User: The target is 2-hydroxychromene-2-carboxylate isomerase from Alphaproteobacteria: MAEAIRVYHAFRSPYSRLGLHVLKRAGLTCDVIPFTGPPDGIPFADPTKNAPKLRYYNQDAPRMTMRMGLPIRPPKPFDVDYSLANRALVAAQADGFGLDYAIAVSDARWGDGKNVSDLDVLKDAATAIGWRADAVDAAQSDDDVADRLGQMREMIEKDGVFGVPFAVIGDQKFWGHDRFDLIAETLAG

The starting design is an 84-residue minibinder: SPADGLTDEELEIAVRLGRAYFYGMPLELDDEEEKKAYKAVDKALQEILDLFDKAKSDEDFQKAMQKFMDFWNKVMEKAEELDQ

A model of the two together, with the target as the first chain:
Amino acid sequence: MAEAIRVYHAFRSPYSRLGLHVLKRAGLTCDVIPFTGPPDGIPFADPTKNAPKLRYYNQDAPRMTMRMGLPIRPPKPFDVDYSLANRALVAAQADGFGLDYAIAVSDARWGDGKNVSDLDVLKDAATAIGWRADAVDAAQSDDDVADRLGQMREMIEKDGVFGVPFAVIGDQKFWGHDRFDLIAETLAG
Amino acid sequence: SPADGLTDEELEIAVRLGRAYFYGMPLELDDEEEKKAYKAVDKALQEILDLFDKAKSDEDFQKAMQKFMDFWNKVMEKAEELDQ
Repeated sequence: MAEAIRVYHAFRSPYSRLGLHVLKRAGLTCDVIPFTGPPDGIPFADPTKNAPKLRYYNQDAPRMTMRMGLPIRPPKPFDVDYSLANRALVAAQADGFGLDYAIAVSDARWGDGKNVSDLDVLKDAATAIGWRADAVDAAQSDDDVADRLGQMREMIEKDGVFGVPFAVIGDQKFWGHDRFDLIAETLAG
Repeated sequence: SPADGLTDEELEIAVRLGRAYFYGMPLELDDEEEKKAYKAVDKALQEILDLFDKAKSDEDFQKAMQKFMDFWNKVMEKAEELDQ
């Protein structure tokens, strides 16, 4: 029997985009939860302090994206506020559009190079998947969305989510888009 | 590479831009010299992004992607120097 899949996602991560596409292509339903940082007490890693890892990421993220047949257009501006997209994701998940919306916004960011702190970009993504554009605006000042973000912060803590994309099924955890292939196998077994 | 024309100060701003790019951290520019340096970095990046927008073939796309990777590789060389 299939258990509920929780997927922690960050729009700033091109790898998180790939994880969502793996789940979509597998026909899996899931709850998509915005990742707002690792559990309290986990150190924040500055990528400019790990130049070899950053060099690897610059090579690997594009090649893994192209291997999946997904378009790439590096975004500008690079410095954006992802909180607007996260608040909209909370609302989209509540309305049953969580995965499709997370994909649409991630594709807008990394595939089309768009500014996902622009509410018009977020509303266009909603319209493209058949979700109400005005729900994106409403999410920005919705107290229920704020409360849900607090609950999702607690879920990050309890699940020990140290990075994204991260999937949880019962007591099984999968970190990295290249582990998400195991999810379908786990559910089949 | 478009990064080849950047000064050391401009490359240092590009390193800070990489933090914004990978972590979503604010890129704080405190004075006019830093804003001027950022404009040079932004112009170099925009030349590369224009290549993506003009690409009509897989070959065009691969060329644009290579220039994008070369830009960030040059920036990472500067980051490695700053760590020493």

Where do they meet?

Expert: Binder helix 1 reaches the target around D46, T48 and D79, helix 2 follows the target's R73 to F78 loop, and helix 3 lies against the target helix bearing L54, R55 and N58. All structures and binding effects here are computed predictions, not measurements.

User: Taking this as the parent, do D42->W, L49->W and E80->W strengthen binding?

Expert: No, predicted binding weakens greatly. In helix 2, D42 forms a salt bridge with target K76, and L49 rests against target R73, P74 and K76. In helix 3, E80 pairs with target R55. The tryptophans remove both charges and may crowd the loop, but the mutant has no reliable pose to inspect.

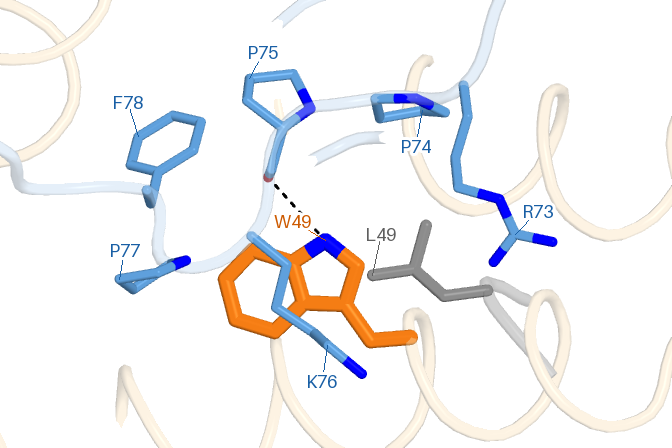
L49->W beside target R73 to F78, with the old side chain gray, the new one orange and target residues blue. These views use one predicted model apiece and draw its polar contacts as dashes; the discussion ignores those that don't recur across predictions.

User: Tell me whether P26->Q with L45->V affects binding.

Expert: It seems to: modelled binding falls sharply, leaving no dependable placement. The binder's loop residue P26 only grazes target D79, while L45 in helix 2 meets target F78. Valine may fall short of that ring, or losing proline may loosen the loop.

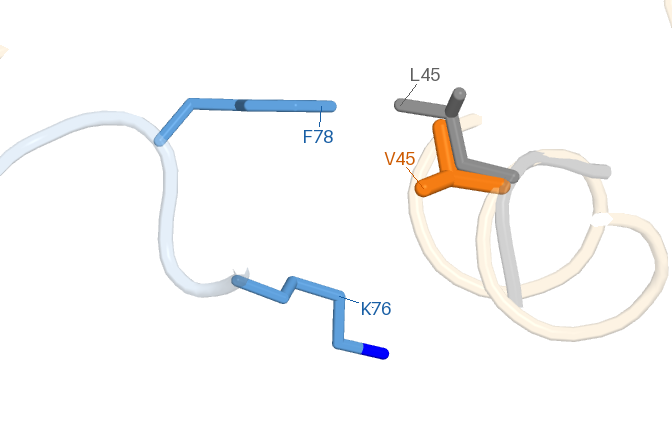
L45->V near target K76 and F78.

User: Is binding lost with Y21->F and F52->I?

Expert: Yes, predicted binding declines, and the pose shifts. Y21 in helix 1 nestles against target P75, F78 and W110, whereas F21 only skims target R12 to P14. In helix 2, F52 covers target P74, which I52 hardly reaches. Looser packing at either position could explain the loss.

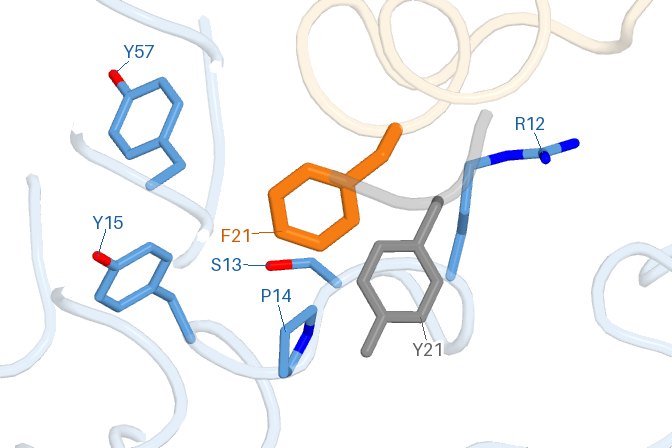
Y21->F near target R12 to Y15 and Y57, with the old binder overlaid on the new pose.

User: Is L27->A likely to hurt the interaction?

Expert: Yes, predicted binding declines steeply. This loop leucine lies against target D79 and hydrogen-bonds to it through the backbone. The mutant's pose is uncertain, but since alanine could make the same backbone bond, the side chain's bulk probably matters.

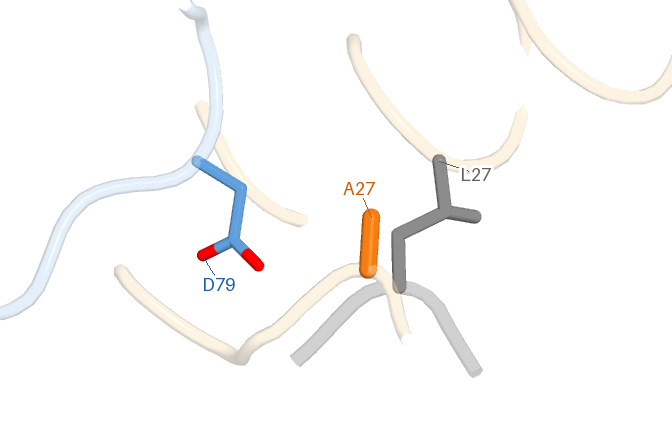
L27->A beside target D79.

User: What does R19->H do to affinity?

Expert: It raises predicted affinity, and this mutant becomes the parent. In helix 1, histidine keeps arginine's contact with target T48 but gives up the salt bridge to target D46. A compact side chain may fit better, though the contacts alone don't explain the gain.

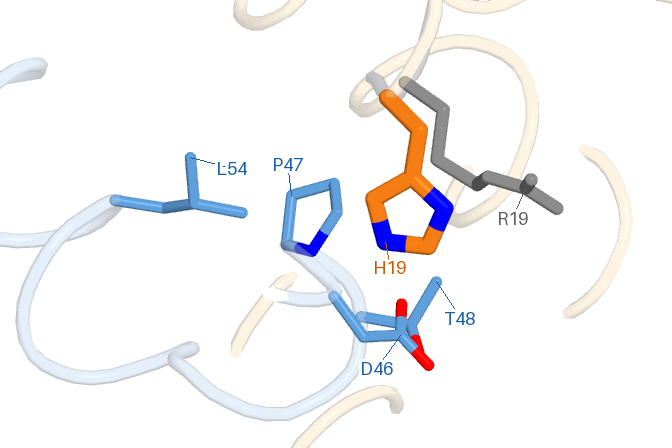
R19->H near target D46, P47, T48 and L54.

User: Do L45->I and W72->T give stronger binding than the parent's?

Expert: No, predicted binding weakens greatly, and no trustworthy pose emerges. L45 contacts target F78, while W72 in helix 3 just brushes target N58. Both beta-branched replacements at position 45 accompany large losses, suggesting leucine's shape matters, but neither comes alone.

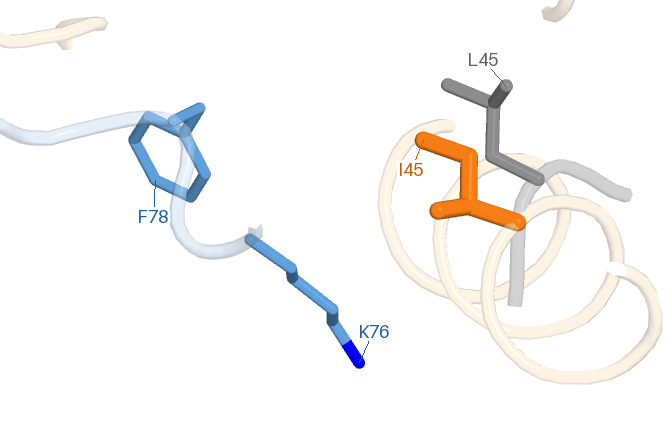
L45->I near target K76 and F78.

User: Tell me whether H19->Q affects binding.

Expert: It seems to: computed binding weakens. Glutamine trades histidine's contact with target T48 for a hydrogen bond to target D46 and packing against P47. Both arginine and glutamine engage D46 yet trail histidine, so that polar contact seems worth little here.

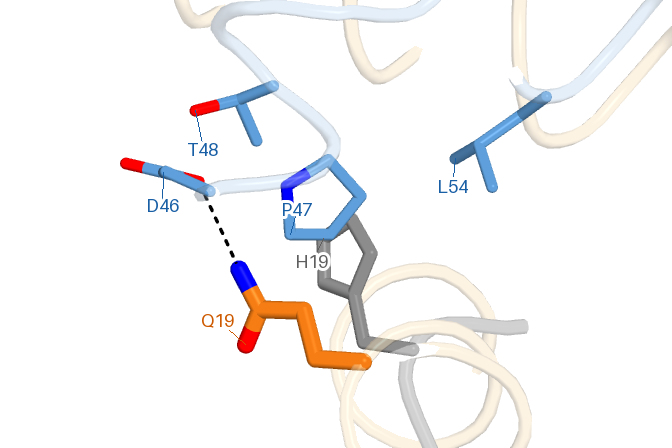
H19->Q near target D46, P47, T48 and L54.

User: Is binding lost with Y23->E and M76->F?

Expert: No, predicted binding improves greatly, and both carry forward. In helix 1, Y23 lies against target P47 and L54, whereas E23 forms a salt bridge with target K53 and touches Y57. In helix 3, F76 keeps methionine's contacts with target L54 and R55. Charge pairing, a rigid ring or both could be responsible.

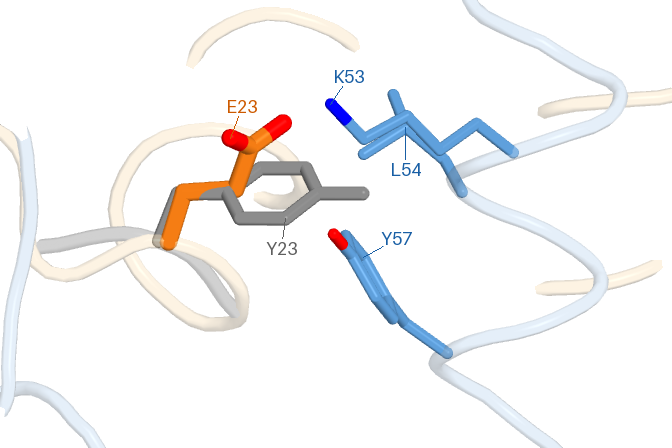
Y23->E near target K53, L54 and Y57, with the old binder overlaid on the new pose.

User: Are E23->M, M69->I and W72->F likely to hurt?

Expert: Yes, modelled binding drops sharply, and the pose shifts. M23 meets target P47, L54 and Y57 but cannot pair with K53's charge. In helix 3, I69 still touches target P62 but loses the backbone hydrogen bond to target N58, and the smaller F72 loses target F78. Any of these could contribute.

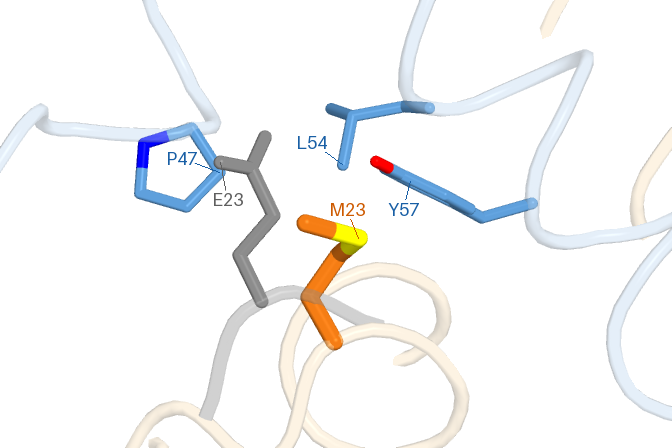
E23->M near target P47, L54 and Y57, with the old binder overlaid on the new pose.

User: What do Y38->L and F61->L do to affinity?

Expert: Nothing meaningful: predicted affinity holds steady, so the parent stands. Y38 in helix 2 skims target D79, and L38 makes no steady contact. Position 61 in helix 3 goes from grazing target I72 to grazing R73. Both look peripheral in this parent.

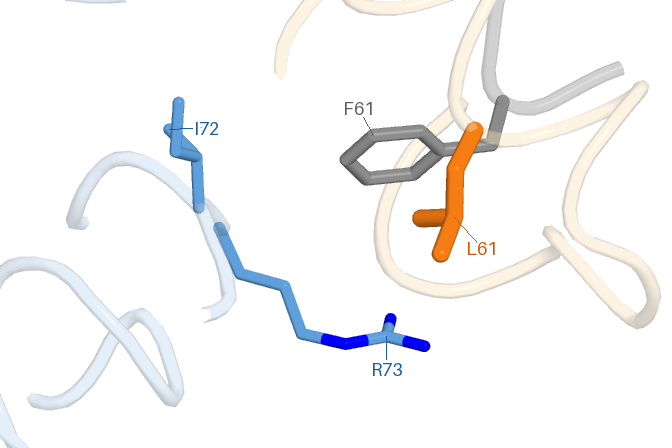
F61->L beside target I72 and R73.

User: Do V15->A, H19->Q and Q46->E strengthen binding?

Expert: Yes, predicted binding is stronger, giving a new parent. Q19 keeps histidine's contacts with target P47 and L54 and adds hydrogen bonds to target N50 and the A45 backbone. A15 in helix 1 retains target P47 but loses T48, while E46 in helix 2 eases away from target K76. H19->Q alone is unfavorable in an earlier parent, so its value may depend on context, and no single mutation can take the credit.

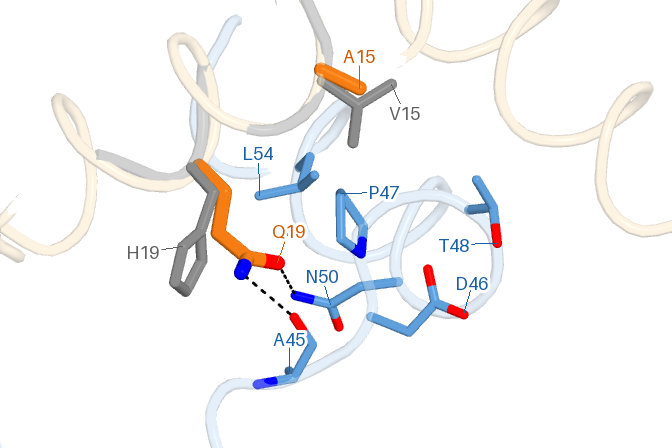
H19->Q and V15->A near target A45 to T48, N50 and L54.

User: Tell me whether F22->Y with D42->M affects binding.

Expert: It doesn't appear to in the predictions, and neither is kept. Either ring at position 22 in helix 1 sits against target Y57, N58 and A61. Tyrosine adds hydrogen bonds to N58, but the backbone bond to target S13 goes. M42 packs along target P77 to D79 without evident benefit.

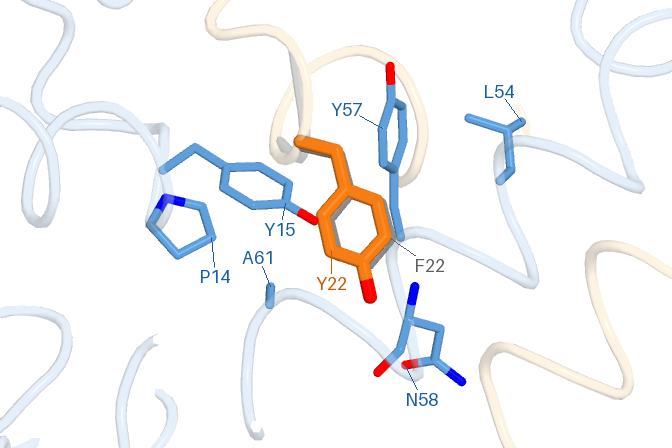
F22->Y near target Y57, N58 and A61.

User: Is binding lost with E77->Y and D83->T?

Expert: No, predicted binding is preserved, and the parent stays. In helix 3, Y77 rests more fully on target R55. T83 removes a negative charge close to target D46 but also a salt bridge to target K49, effects that may cancel.

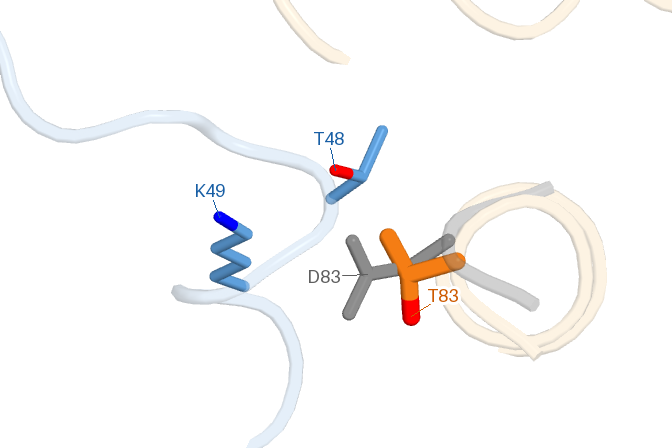
D83->T beside target T48 and K49.

User: Is M25->Y likely to hurt the interaction?

Expert: No, computed binding stays about the same, and the parent is unchanged. Both loop residues touch target F35 and P38 and make a backbone hydrogen bond to target R12. Tyrosine also reaches target F44 and F162, and the contacts don't explain why that brings no gain.

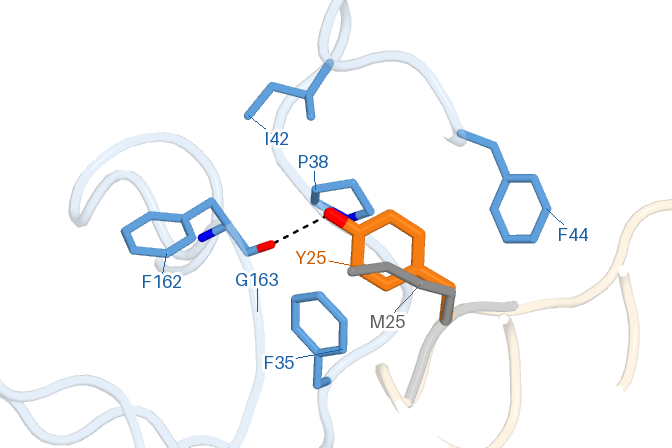
M25->Y near target F35, P38, F44 and F162.

User: What do F52->W and F76->Y do to affinity?

Expert: They are expected to lower it. W52 in helix 2 still meets target R73 and P74 but loses the backbone hydrogen bond to R73. Y76 keeps target L54 and R55. The larger ring may fit less well, or the hydroxyl may be costly to bury.

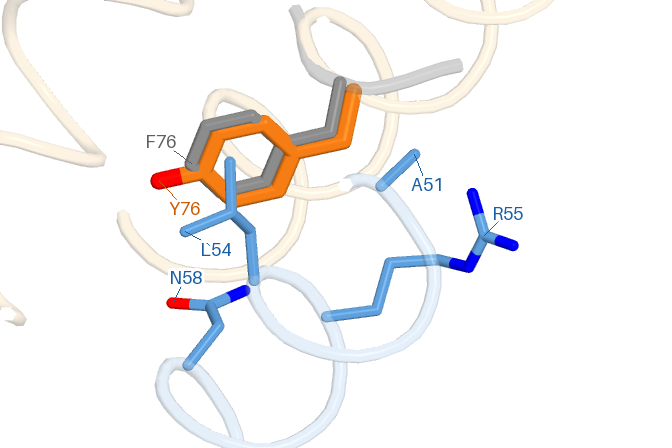
F76->Y near target A51, L54, R55 and N58.

User: Do N73->D, K74->T and D83->A strengthen binding?

Expert: No, predicted binding roughly matches the parent's, and these helix 3 mutations are not kept. Position 73 trades a hydrogen bond to target N58 for a salt bridge with target R55, which binder E80 then loses. Position 74 has no steady contact either way. A83, like threonine, sheds both attraction to target K49 and likely repulsion from target D46.

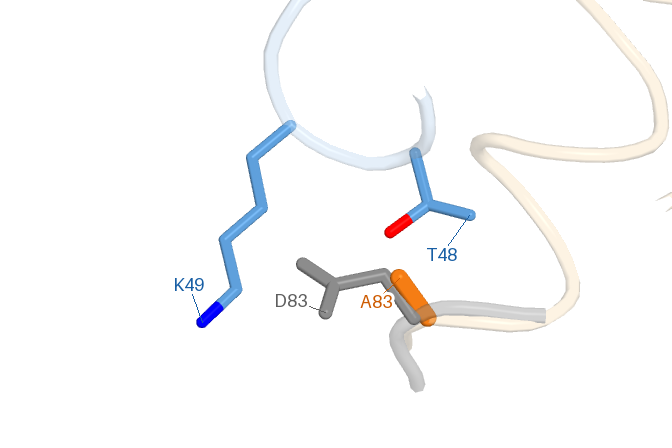
D83->A beside target T48 and K49.

User: Tell me whether A20->E, F22->H and E80->S affect binding.

Expert: They seem to: predicted binding weakens greatly. E20 in helix 1 gains a salt bridge with target R12, but S80 loses one with target R55. The smaller, more polar H22 keeps target Y57 while losing S13, N58 and A61. The new pairing apparently cannot offset the losses.

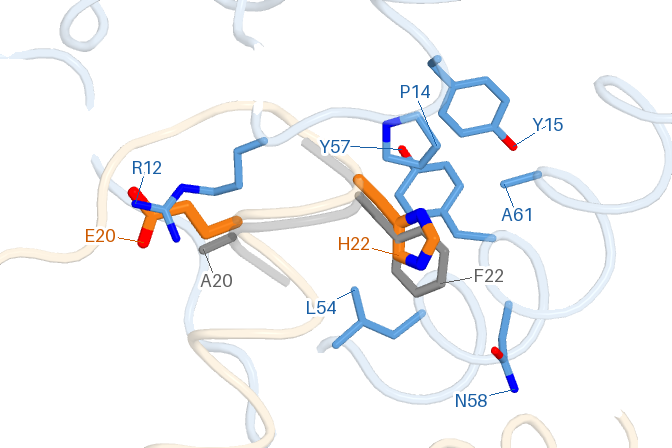
F22->H and A20->E near target R12, Y57, N58 and A61.

User: Which design comes out best?

Expert: The one carrying V15->A, R19->Q, Y23->E, Q46->E and M76->F, predicted to bind far better than the start: SPADGLTDEELEIAARLGQAYFEGMPLELDDEEEKKAYKAVDKALEEILDLFDKAKSDEDFQKAMQKFMDFWNKVFEKAEELDQ

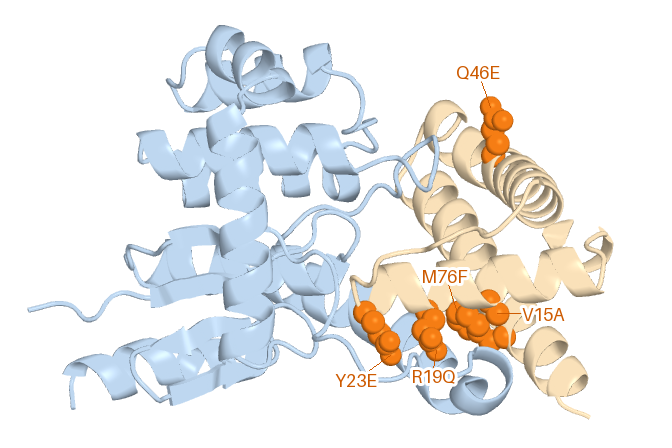
The final complex, with the target pale blue, the binder pale orange and side chains that differ from the start as orange spheres.

User: What does this target want from a binder?

Expert: The predictions favor hydrophobic cover for target P74 and F78, supplied by binder residues including Y21, L45, L49, F52 and W72. Against the target's L54 to A61 stretch, they favor phenylalanine or tyrosine at binder position 22 and, alongside E23, phenylalanine at 76. Acidic side chains suit the surrounding positive charges, with binder E23, D53 and E80 meeting target K53, R73 and R55, respectively. Binder position 19 does best with histidine or glutamine, depending on its surroundings.

The predictions argue against trimming binder L27, although it makes no direct contact in the final pose. Combined mutations also suggest avoiding beta-branching at binder position 45, tryptophan at 49 or 52, histidine at 22, and loss of the acids at 23 and 80. Extra contacts alone do not reliably improve predicted binding.